Designing a nanobody against a Peribacillus phage integrase domain

The surface this nanobody covers is mostly helical, with tyrosine, methionine and isoleucine side chains set among charged and polar ones. It belongs to a phage integrase N-terminal SAM-like domain-containing protein from Peribacillus.

Target sequence: MLIKDLLKEFSFDLQIKNYSKRTIESYKYNIDQLIMFLDKQHEISDIEDVSSLHIKRFVQYQLEIGNKSNYINTIIKSVRAFYGYLVSEE

Starting nanobody: QVQLVESGGGSVQAGGSLRLSCAASGSISSFYQMGWFRQAPGKEREGVAALMILTGNTYYADSVKGRFTVSLDNAKNTVYLQMNSLKPEDTALYYCAAADGPPSDPFDPGEFPYWGQGTQVTVSA

Co-folded model of the target and the binder:
């Protein structure tokens, strides 16, 4: 299943749960960055091919390019929320 | 070396519409995102719209939400900015930009290494 399609479903789930538009856009943008990283650095587009190591590499990549800890924390929060959703949907 | 060329600027009355185009000279598949920025006289350059190349997801500055729409024609390597319900405060030089790495802020011009020359948009009252 394509990660980009799951992001669309996650975005709808956040709307149903009454998250603010600003929060939804922030989560969506951060997961978009993950999707682009997986495609360009690892040639991964399917969720079944993503491991915890890939997520750790993504966070490390964000640190290496000089992003601040506050932004890194929002990325981690977004990724955790996304995976919590994916687990709940099986 | 990818070059970005904007077109479609001009003068319009308040409430009117314009469509800007940004043609890339080569493949845009290497970019993380493309976007539109604007600079009014005496002001800092600010981001107005962004498009993620792989997902097609779009993001807008609060000042233009509901009025501006960014879109992509992959076949033509061209990004568009449809500007509706234009206001005098939209008067600015509009730039197309692209990033080959992940910007932390889609509207921070400092995170974009590729720029067009700009096209002027003037909105009269």
């Amino acid at each position: 299943m394509l990660i980009k399609d799951l992001l669309k479903e996650f975005s709808f789930d956040l709307q149903i749960k009454n998250y603010s538009k600003r929060t939804i856009e922030s989560y969506k943008y951060n997961i978009d960055q993950l999707i682009m990283f997986l495609d360009k650095q690892h040639e991964i587009s399917d969720i079944e091919d993503v491991s915890s190591l890939h997520i750790k590499r993504f966070v490390q990549y964000q640190l290496e390019i000089g992003n601040k800890s506050n932004y890194i924390n929002t990325i981690i929060k977004s990724v955790r929320a996304f995976y919590g959703y994916l687990v709940s949907e099986e | 070396q990818v070059q970005l060329v904007e077109s479609g600027g001009g003068s319009v009355q308040a409430g009117g519409s314009l469509r800007l185009s940004c043609a890339a000279s080569g493949s845009i598949s290497s970019f993380y995102q493309m976007g539109w920025f604007r600079q009014a006289p005496g002001k800092e350059r600010e981001g107005v719209a962004a498009l993620m190349i792989l997902t097609g997801n779009t993001y807008y500055a609060d000042s233009v939400k509901g009025r501006f729409t960014v879109s992509l024609d992959n076949a033509k390597n061209t990004v568009y900015l449809q500007m509706n319900s234009l206001k005098p405060e939209d008067t600015a030089l509009y730039y197309c930009a692209a990033a080959d790495g992940p910007p932390s802020d889609p509207f921070d011009p400092g995170e974009f290494p590729y720029w067009g020359q700009g096209t002027q948009v003037t909105v009269s009252a």

None of these binders has been made or assayed, so every structure and outcome is a computed prediction. Numbering runs sequentially along each chain, without an antibody scheme. Each round edits the template, meaning the best binder so far.

1. Pro106Thr, in CDR3, sends computed binding sharply down. Proline rests against target Tyr29, whereas the threonine variant has no reliable placement on the target. The ring probably supplies both a nonpolar face for the tyrosine and a restraint on the loop. The starting design remains the template.

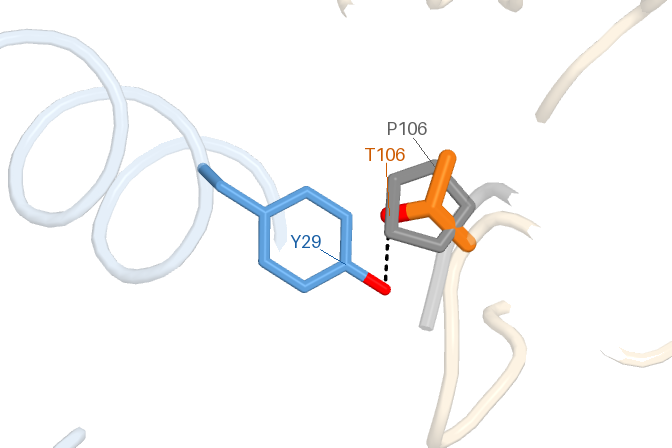
Pro106Thr beside target Tyr29, with the old side chain gray, the new one orange and the target blue. The close-ups each come from a single predicted structure, whose polar contacts are dashed; some don't hold up in repeat predictions, and the text doesn't count them.

2. Pro102Gly, also in CDR3, gives a better predicted binder. Proline lies against target Gln33, Tyr61 and Ile65, which glycine only grazes, and binder Pro103 loses its backbone hydrogen bond to target Gln33. These thinner contacts do not explain the gain, though glycine may relieve loop strain. Gly102 joins the template.

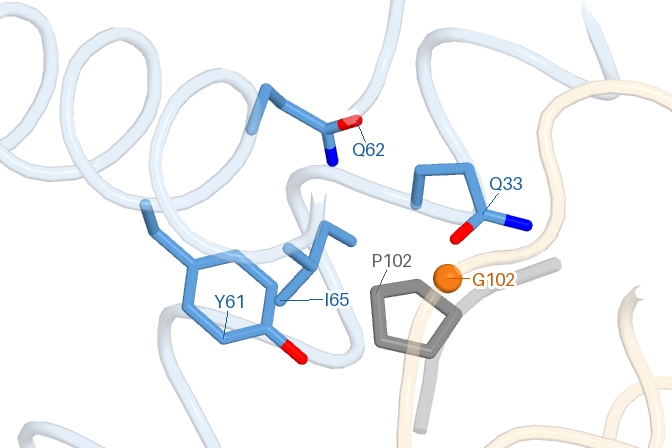
Pro102Gly with target Gln33, Tyr61, Gln62 and Ile65.

3. With Gly102Leu and Ser104Pro, computed binding goes down. Leucine settles against target Gln33, Met36 and Tyr61, proline keeps serine's contact with target Tyr71, and binder Met52 reaches target Met36. The added packing may come at a cost in loop shape, but neither edit can be singled out, and both are dropped.

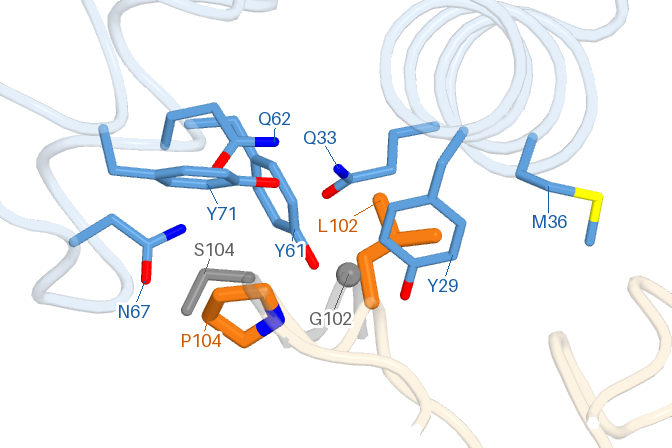
Gly102Leu and Ser104Pro near target Gln33, Met36, Tyr61 and Tyr71.

4. Leu54Pro and Tyr59Gly, in CDR2, make a far poorer predicted binder. In the template, Leu54 touches target Met36 and Asp39, while Tyr59 lies along target Lys28 and Tyr29, hydrogen bonding to the latter's backbone and to target Asp32. The variant finds no dependable fit, plausibly because glycine removes that anchor, proline distorts the loop, or both.

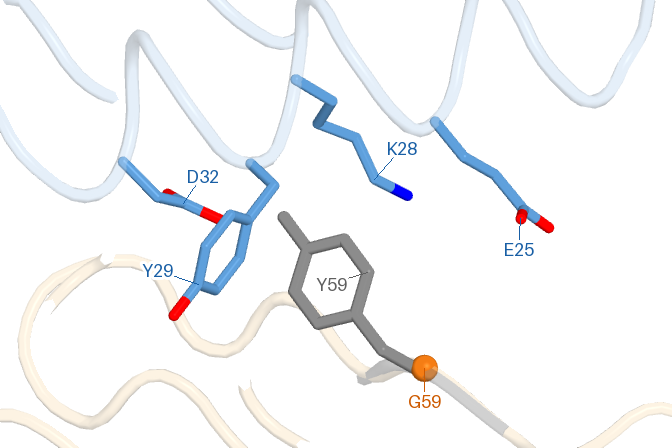
Tyr59Gly, overlaid on the template's pose, with target Glu25, Lys28, Tyr29 and Asp32.

5. Ser104Thr with Pro106Ala lowers computed binding steeply. The original residues meet target Tyr71 and Tyr29 respectively, and without them the binding mode becomes uncertain. Loss of Pro106 is a reasonable suspect given round 1, although the branched threonine could contribute.

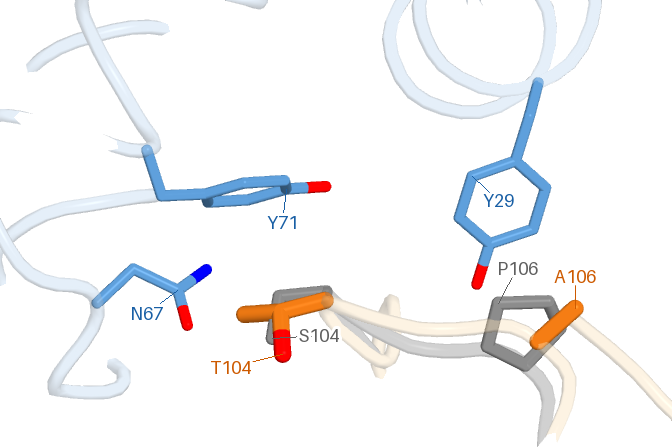
Ser104Thr and Pro106Ala with target Tyr29, Asn67 and Tyr71.

6. Tyr32Phe in CDR1 and Thr58Trp in CDR2 yield a much poorer predicted binder. Binder Tyr32 sits among target Met36, Phe37, Lys40 and Tyr61, hydrogen bonding to the last, while Thr58 has no lasting target contact. The variant cannot be placed convincingly. Either the missing hydroxyl or the bulky tryptophan could be responsible.

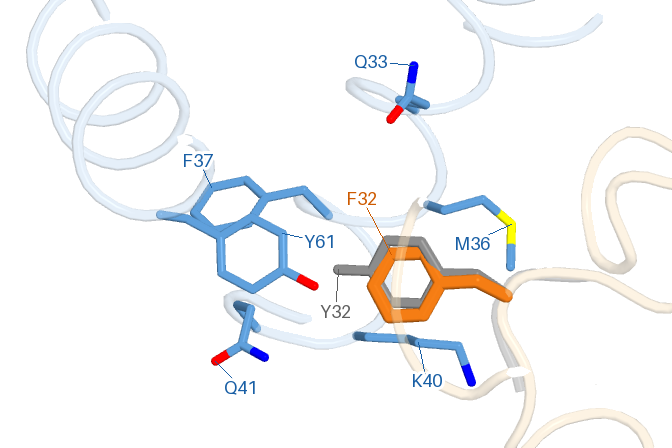
Tyr32Phe among target Met36, Phe37, Lys40 and Tyr61.

7. Phe31Ile in CDR1 and Pro103Gly in CDR3 send computed binding sharply up. Phe31 only brushes target Met36 and Lys40, and isoleucine makes no persistent contact. Gly103 keeps the backbone hydrogen bond to target Tyr29 and adds one to target Gln33, perhaps helped by its flexibility. Elsewhere, binder Tyr32 gains packing and a hydrogen bond with target Asp39, and binder Met52 replaces Leu54 against target Met36. Binder Ser29 and Gln33 lose their bonds to target Lys40 and Tyr29 respectively. Credit belongs to the pair, and both edits enter the template.

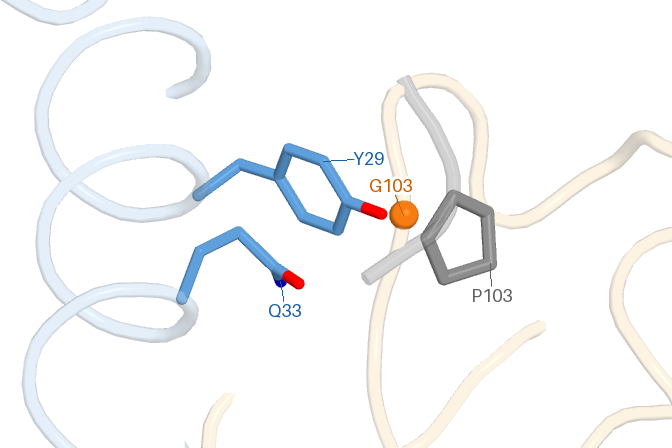
Pro103Gly beside target Tyr29 and Gln33.

8. Gly103Pro with Glu111Arg, both in CDR3, is a poorer predicted binder. Glutamate skims target Tyr29, whereas arginine hydrogen bonds to target Asn67. However, position 103 loses its bond to target Gln33, binder Met52 leaves target Met36, and binder Tyr59 loses a bond to the backbone of target Lys28. These losses seem to outweigh the new contact.

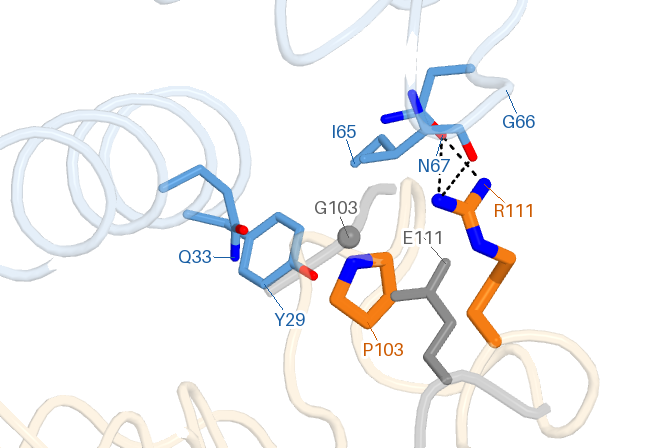
Gly103Pro and Glu111Arg with target Tyr29, Gln33 and Asn67.

9. After Leu54Gln and Tyr59Gly, computed binding falls a long way. Leucine's nonpolar contact with target Ile35 and Asp39 and tyrosine's hydrogen bond network give way to an unresolved interface. The edit shared with round 4 points toward Tyr59, but position 54 changes both times too.

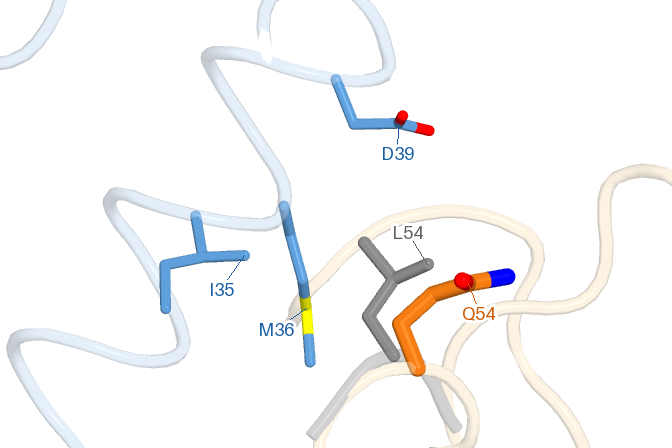
Leu54Gln, overlaid on the template's pose, with target Ile35, Met36 and Asp39.

10. Gly102Leu alone takes computed binding down. Glycine hardly reaches target Gln33 and Met36, while leucine presses on both and on target Tyr61. Binder Gln33 regains its bond to target Tyr29, but Gly103 loses its own, and binder Tyr32 and Met52 lose packing on target Asp39 and Met36 respectively. In this loop, fitting the leucine appears to unsettle its neighbors.

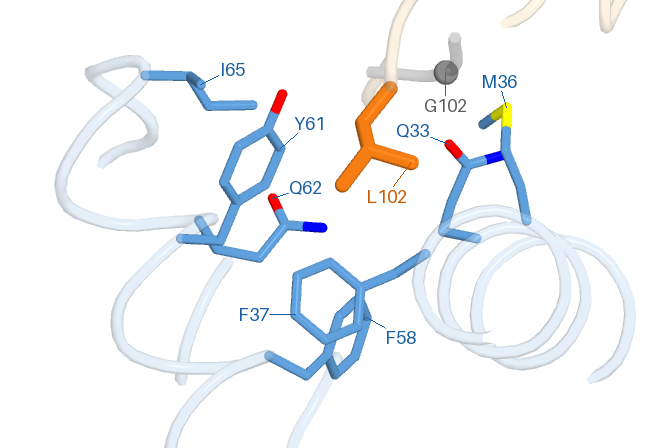
Gly102Leu near target Gln33, Met36 and Tyr61.

11. Gly102Tyr plus Gly103Asp makes a far poorer predicted binder. The glycines lie close to the target's Tyr29, Gln33 and Met36, and no trustworthy arrangement emerges once they are replaced. Added bulk, reduced backbone freedom or a negative charge near the target's aspartates could each be the cause.

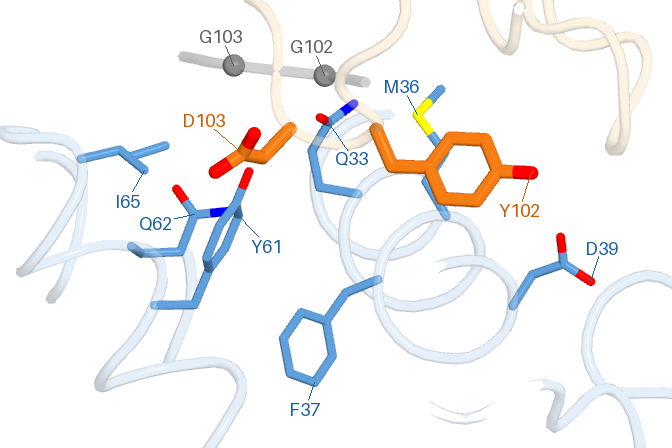
Gly102Tyr and Gly103Asp, overlaid on the template's pose, with target Gln33, Met36, Asp39 and Tyr61.

12. With Gly103Tyr and Ser104Phe, computed binding drops heavily. Phenylalanine covers target Ile65, Asn67 and Tyr71 but lacks serine's hydrogen bond to that asparagine. Position 103 loses its bond to target Gln33, and binder Met52 comes off target Met36. These aromatics may be too large for this stretch of loop.

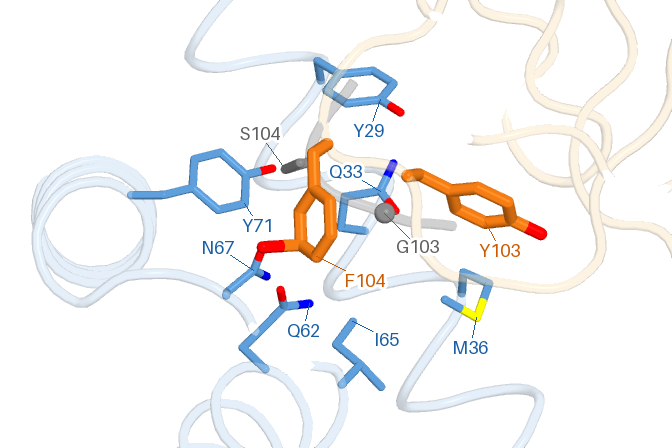
Gly103Tyr and Ser104Phe with target Tyr29, Gln33, Ile65, Asn67 and Tyr71.

13. Asp100Thr and Ser104Ala, in CDR3, leave computed binding about level. Threonine preserves the backbone hydrogen bond to target Lys40, and alanine still meets target Tyr71. Serine's bond to target Asn67 and binder Met52's contact with target Met36 disappear at little apparent cost. The template is unchanged.

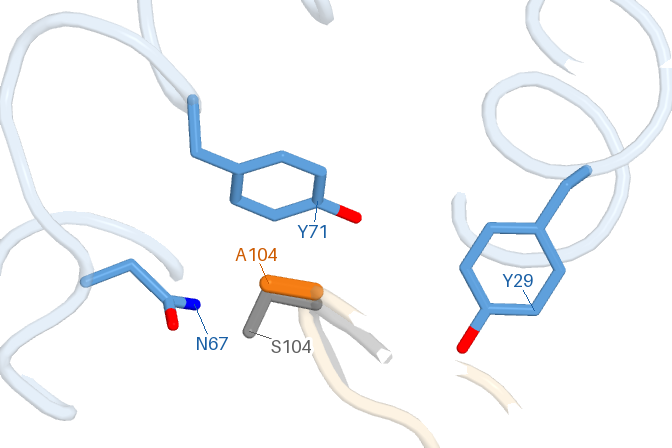
Ser104Ala with target Tyr29, Asn67 and Tyr71.

14. Gly102Leu with Gly103Pro gives a better predicted binder. Where glycine made only light contact, leucine packs against target Tyr29, Asp32, Gln33 and Met36. Proline keeps the backbone bond to target Tyr29, though not to target Gln33, and binder Met52 leaves that tyrosine. Leucine alone hurt in round 10, where it reached toward target Tyr61, so proline probably steers it into a more suitable site. Both edits are carried forward.

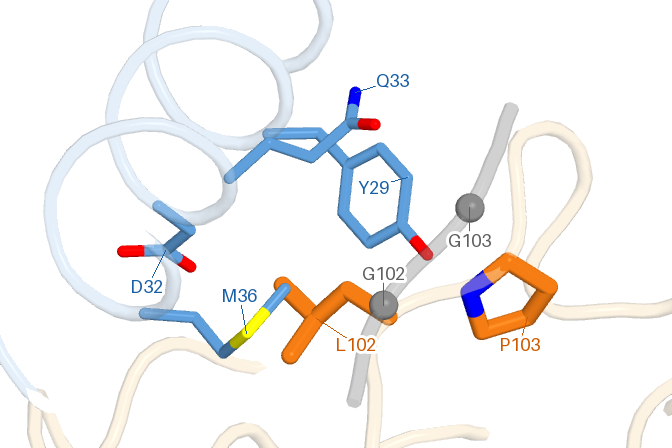
Gly102Leu and Gly103Pro with target Tyr29, Asp32, Gln33 and Met36.

15. Asp100Asn and Glu111Arg push computed binding far down. Position 100 loses its backbone bond to target Lys40, and binder Tyr32 and Tyr59 lose their bonds to the backbones of target Lys40 and Lys28 respectively. Arginine, replacing a glutamate with no stable contact, merely grazes target Ile65 and Asn67, which seems little compensation.

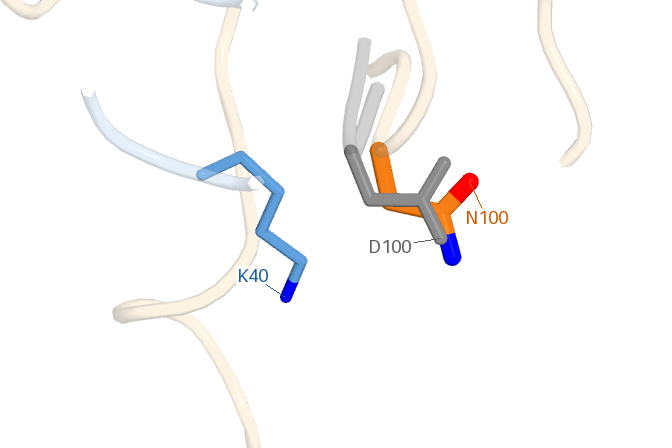
Asp100Asn beside target Lys40.

16. Gly101Ile with Ser104Pro makes essentially no difference to computed binding. Glycine skims target Met36, and isoleucine adds only glancing contact with target Lys40 and Tyr61. Proline stays on target Tyr71 as serine did, and binder Leu102 gains a backbone bond to target Gln33. The pair looks tolerated but is not adopted.

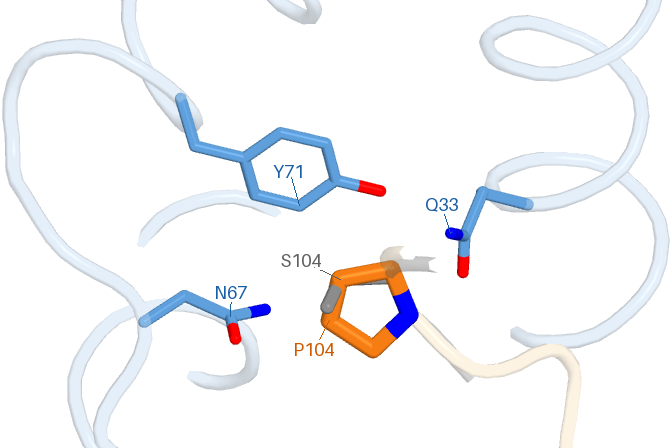
Ser104Pro with target Gln33, Asn67 and Tyr71.

17. Asp100Asn by itself is a much poorer predicted binder. Its backbone bond to target Lys40 vanishes again, and binder Tyr32 loses its hold on target Asp39 and the backbone of target Lys40. Renewed contacts from binder Ser29, Met52 and Leu54 do not make up for this. The edit could account for round 15, yet lost charge is an incomplete explanation, since neutral threonine was tolerated alongside Ser104Ala in an earlier template. Keeping the backbone in position may matter more.

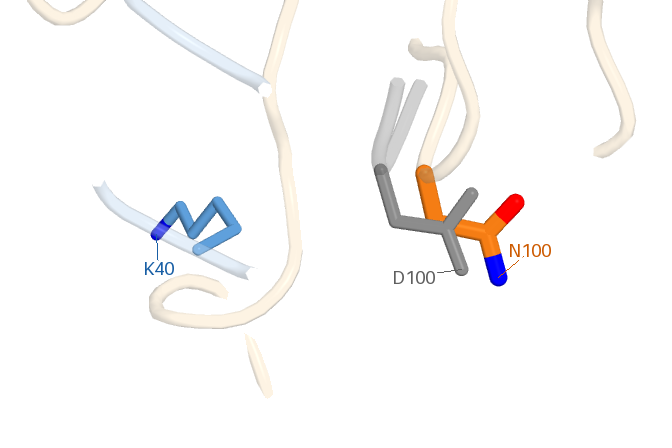
Asp100Asn shown with target Lys40.

18. Leu54Trp and Asn57Leu, in CDR2, bring computed binding down severely. In the template, Leu54 touches target Asp39, while Asn57 lies against target Lys28 and Asp32 and hydrogen bonds to the aspartate. The variant has no well-defined position. A leucine side chain cannot make that bond, and tryptophan may crowd the helix, but the effects are not separated.

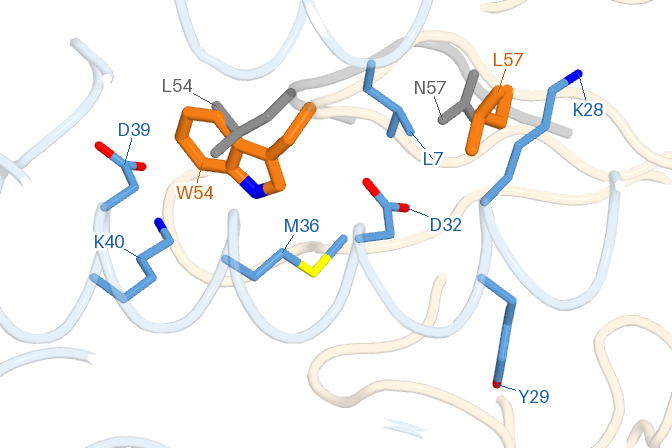
Leu54Trp and Asn57Leu near target Lys28, Asp32, Met36 and Asp39.

19. Leu102Phe produces a poorer predicted binder. Phenylalanine meets the same target residues as leucine, namely Tyr29, Asp32, Gln33 and Met36, so the contacts do not explain the decline. A flat, rigid ring may fit less snugly than a branched aliphatic chain. Leucine stays.

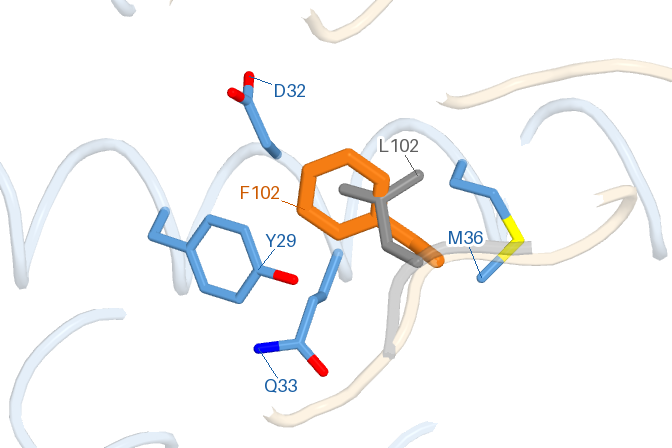
Leu102Phe with target Tyr29, Asp32, Gln33 and Met36.

The best design overall is the template from round 14, a far better predicted binder than the start, with a confidently modelled interface. Its net edits are Phe31Ile and Pro102Leu, because position 103 returns to proline.

Final nanobody: QVQLVESGGGSVQAGGSLRLSCAASGSISSIYQMGWFRQAPGKEREGVAALMILTGNTYYADSVKGRFTVSLDNAKNTVYLQMNSLKPEDTALYYCAAADGLPSDPFDPGEFPYWGQGTQVTVSA

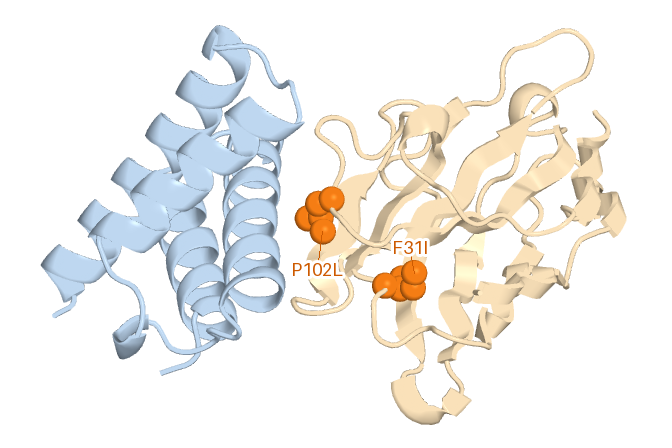
The final complex, with the target pale blue, the binder pale orange and side chains that differ from the start as orange spheres.

The predictions favor a binder that combines hydrogen bonds to target Asp32 with close packing around target Tyr29 and Met36. In CDR2, Thr55, Asn57 and Tyr59 supply neutral polar partners for that aspartate, and Tyr59 also bonds to the target backbone. Binder Met52 and Leu54 add nonpolar contact alongside. At the edges, binder Tyr32 holds target Asp39 and Lys40, and framework Lys65 forms a salt bridge with target Glu25, although it also sits near the like-charged target Arg22.

In CDR3, the predictions favor leucine at 102 when proline follows it, proline at 106 against target Tyr29, and a residue at 100, such as aspartate, that keeps its backbone bonded to target Lys40. Position 104 appears to accept serine, alanine or proline against target Tyr71, depending on its neighbors.

The clearest things to avoid are asparagine at 100, threonine at 106 and, less severely, phenylalanine at 102 or Leu102 next to Gly103. Paired edits also argue against aromatics at 103 and 104 and against replacing binder Tyr32, Leu54, Asn57 or Tyr59. On this surface, extra bulk is predicted to help only when the loop appears shaped to place it well.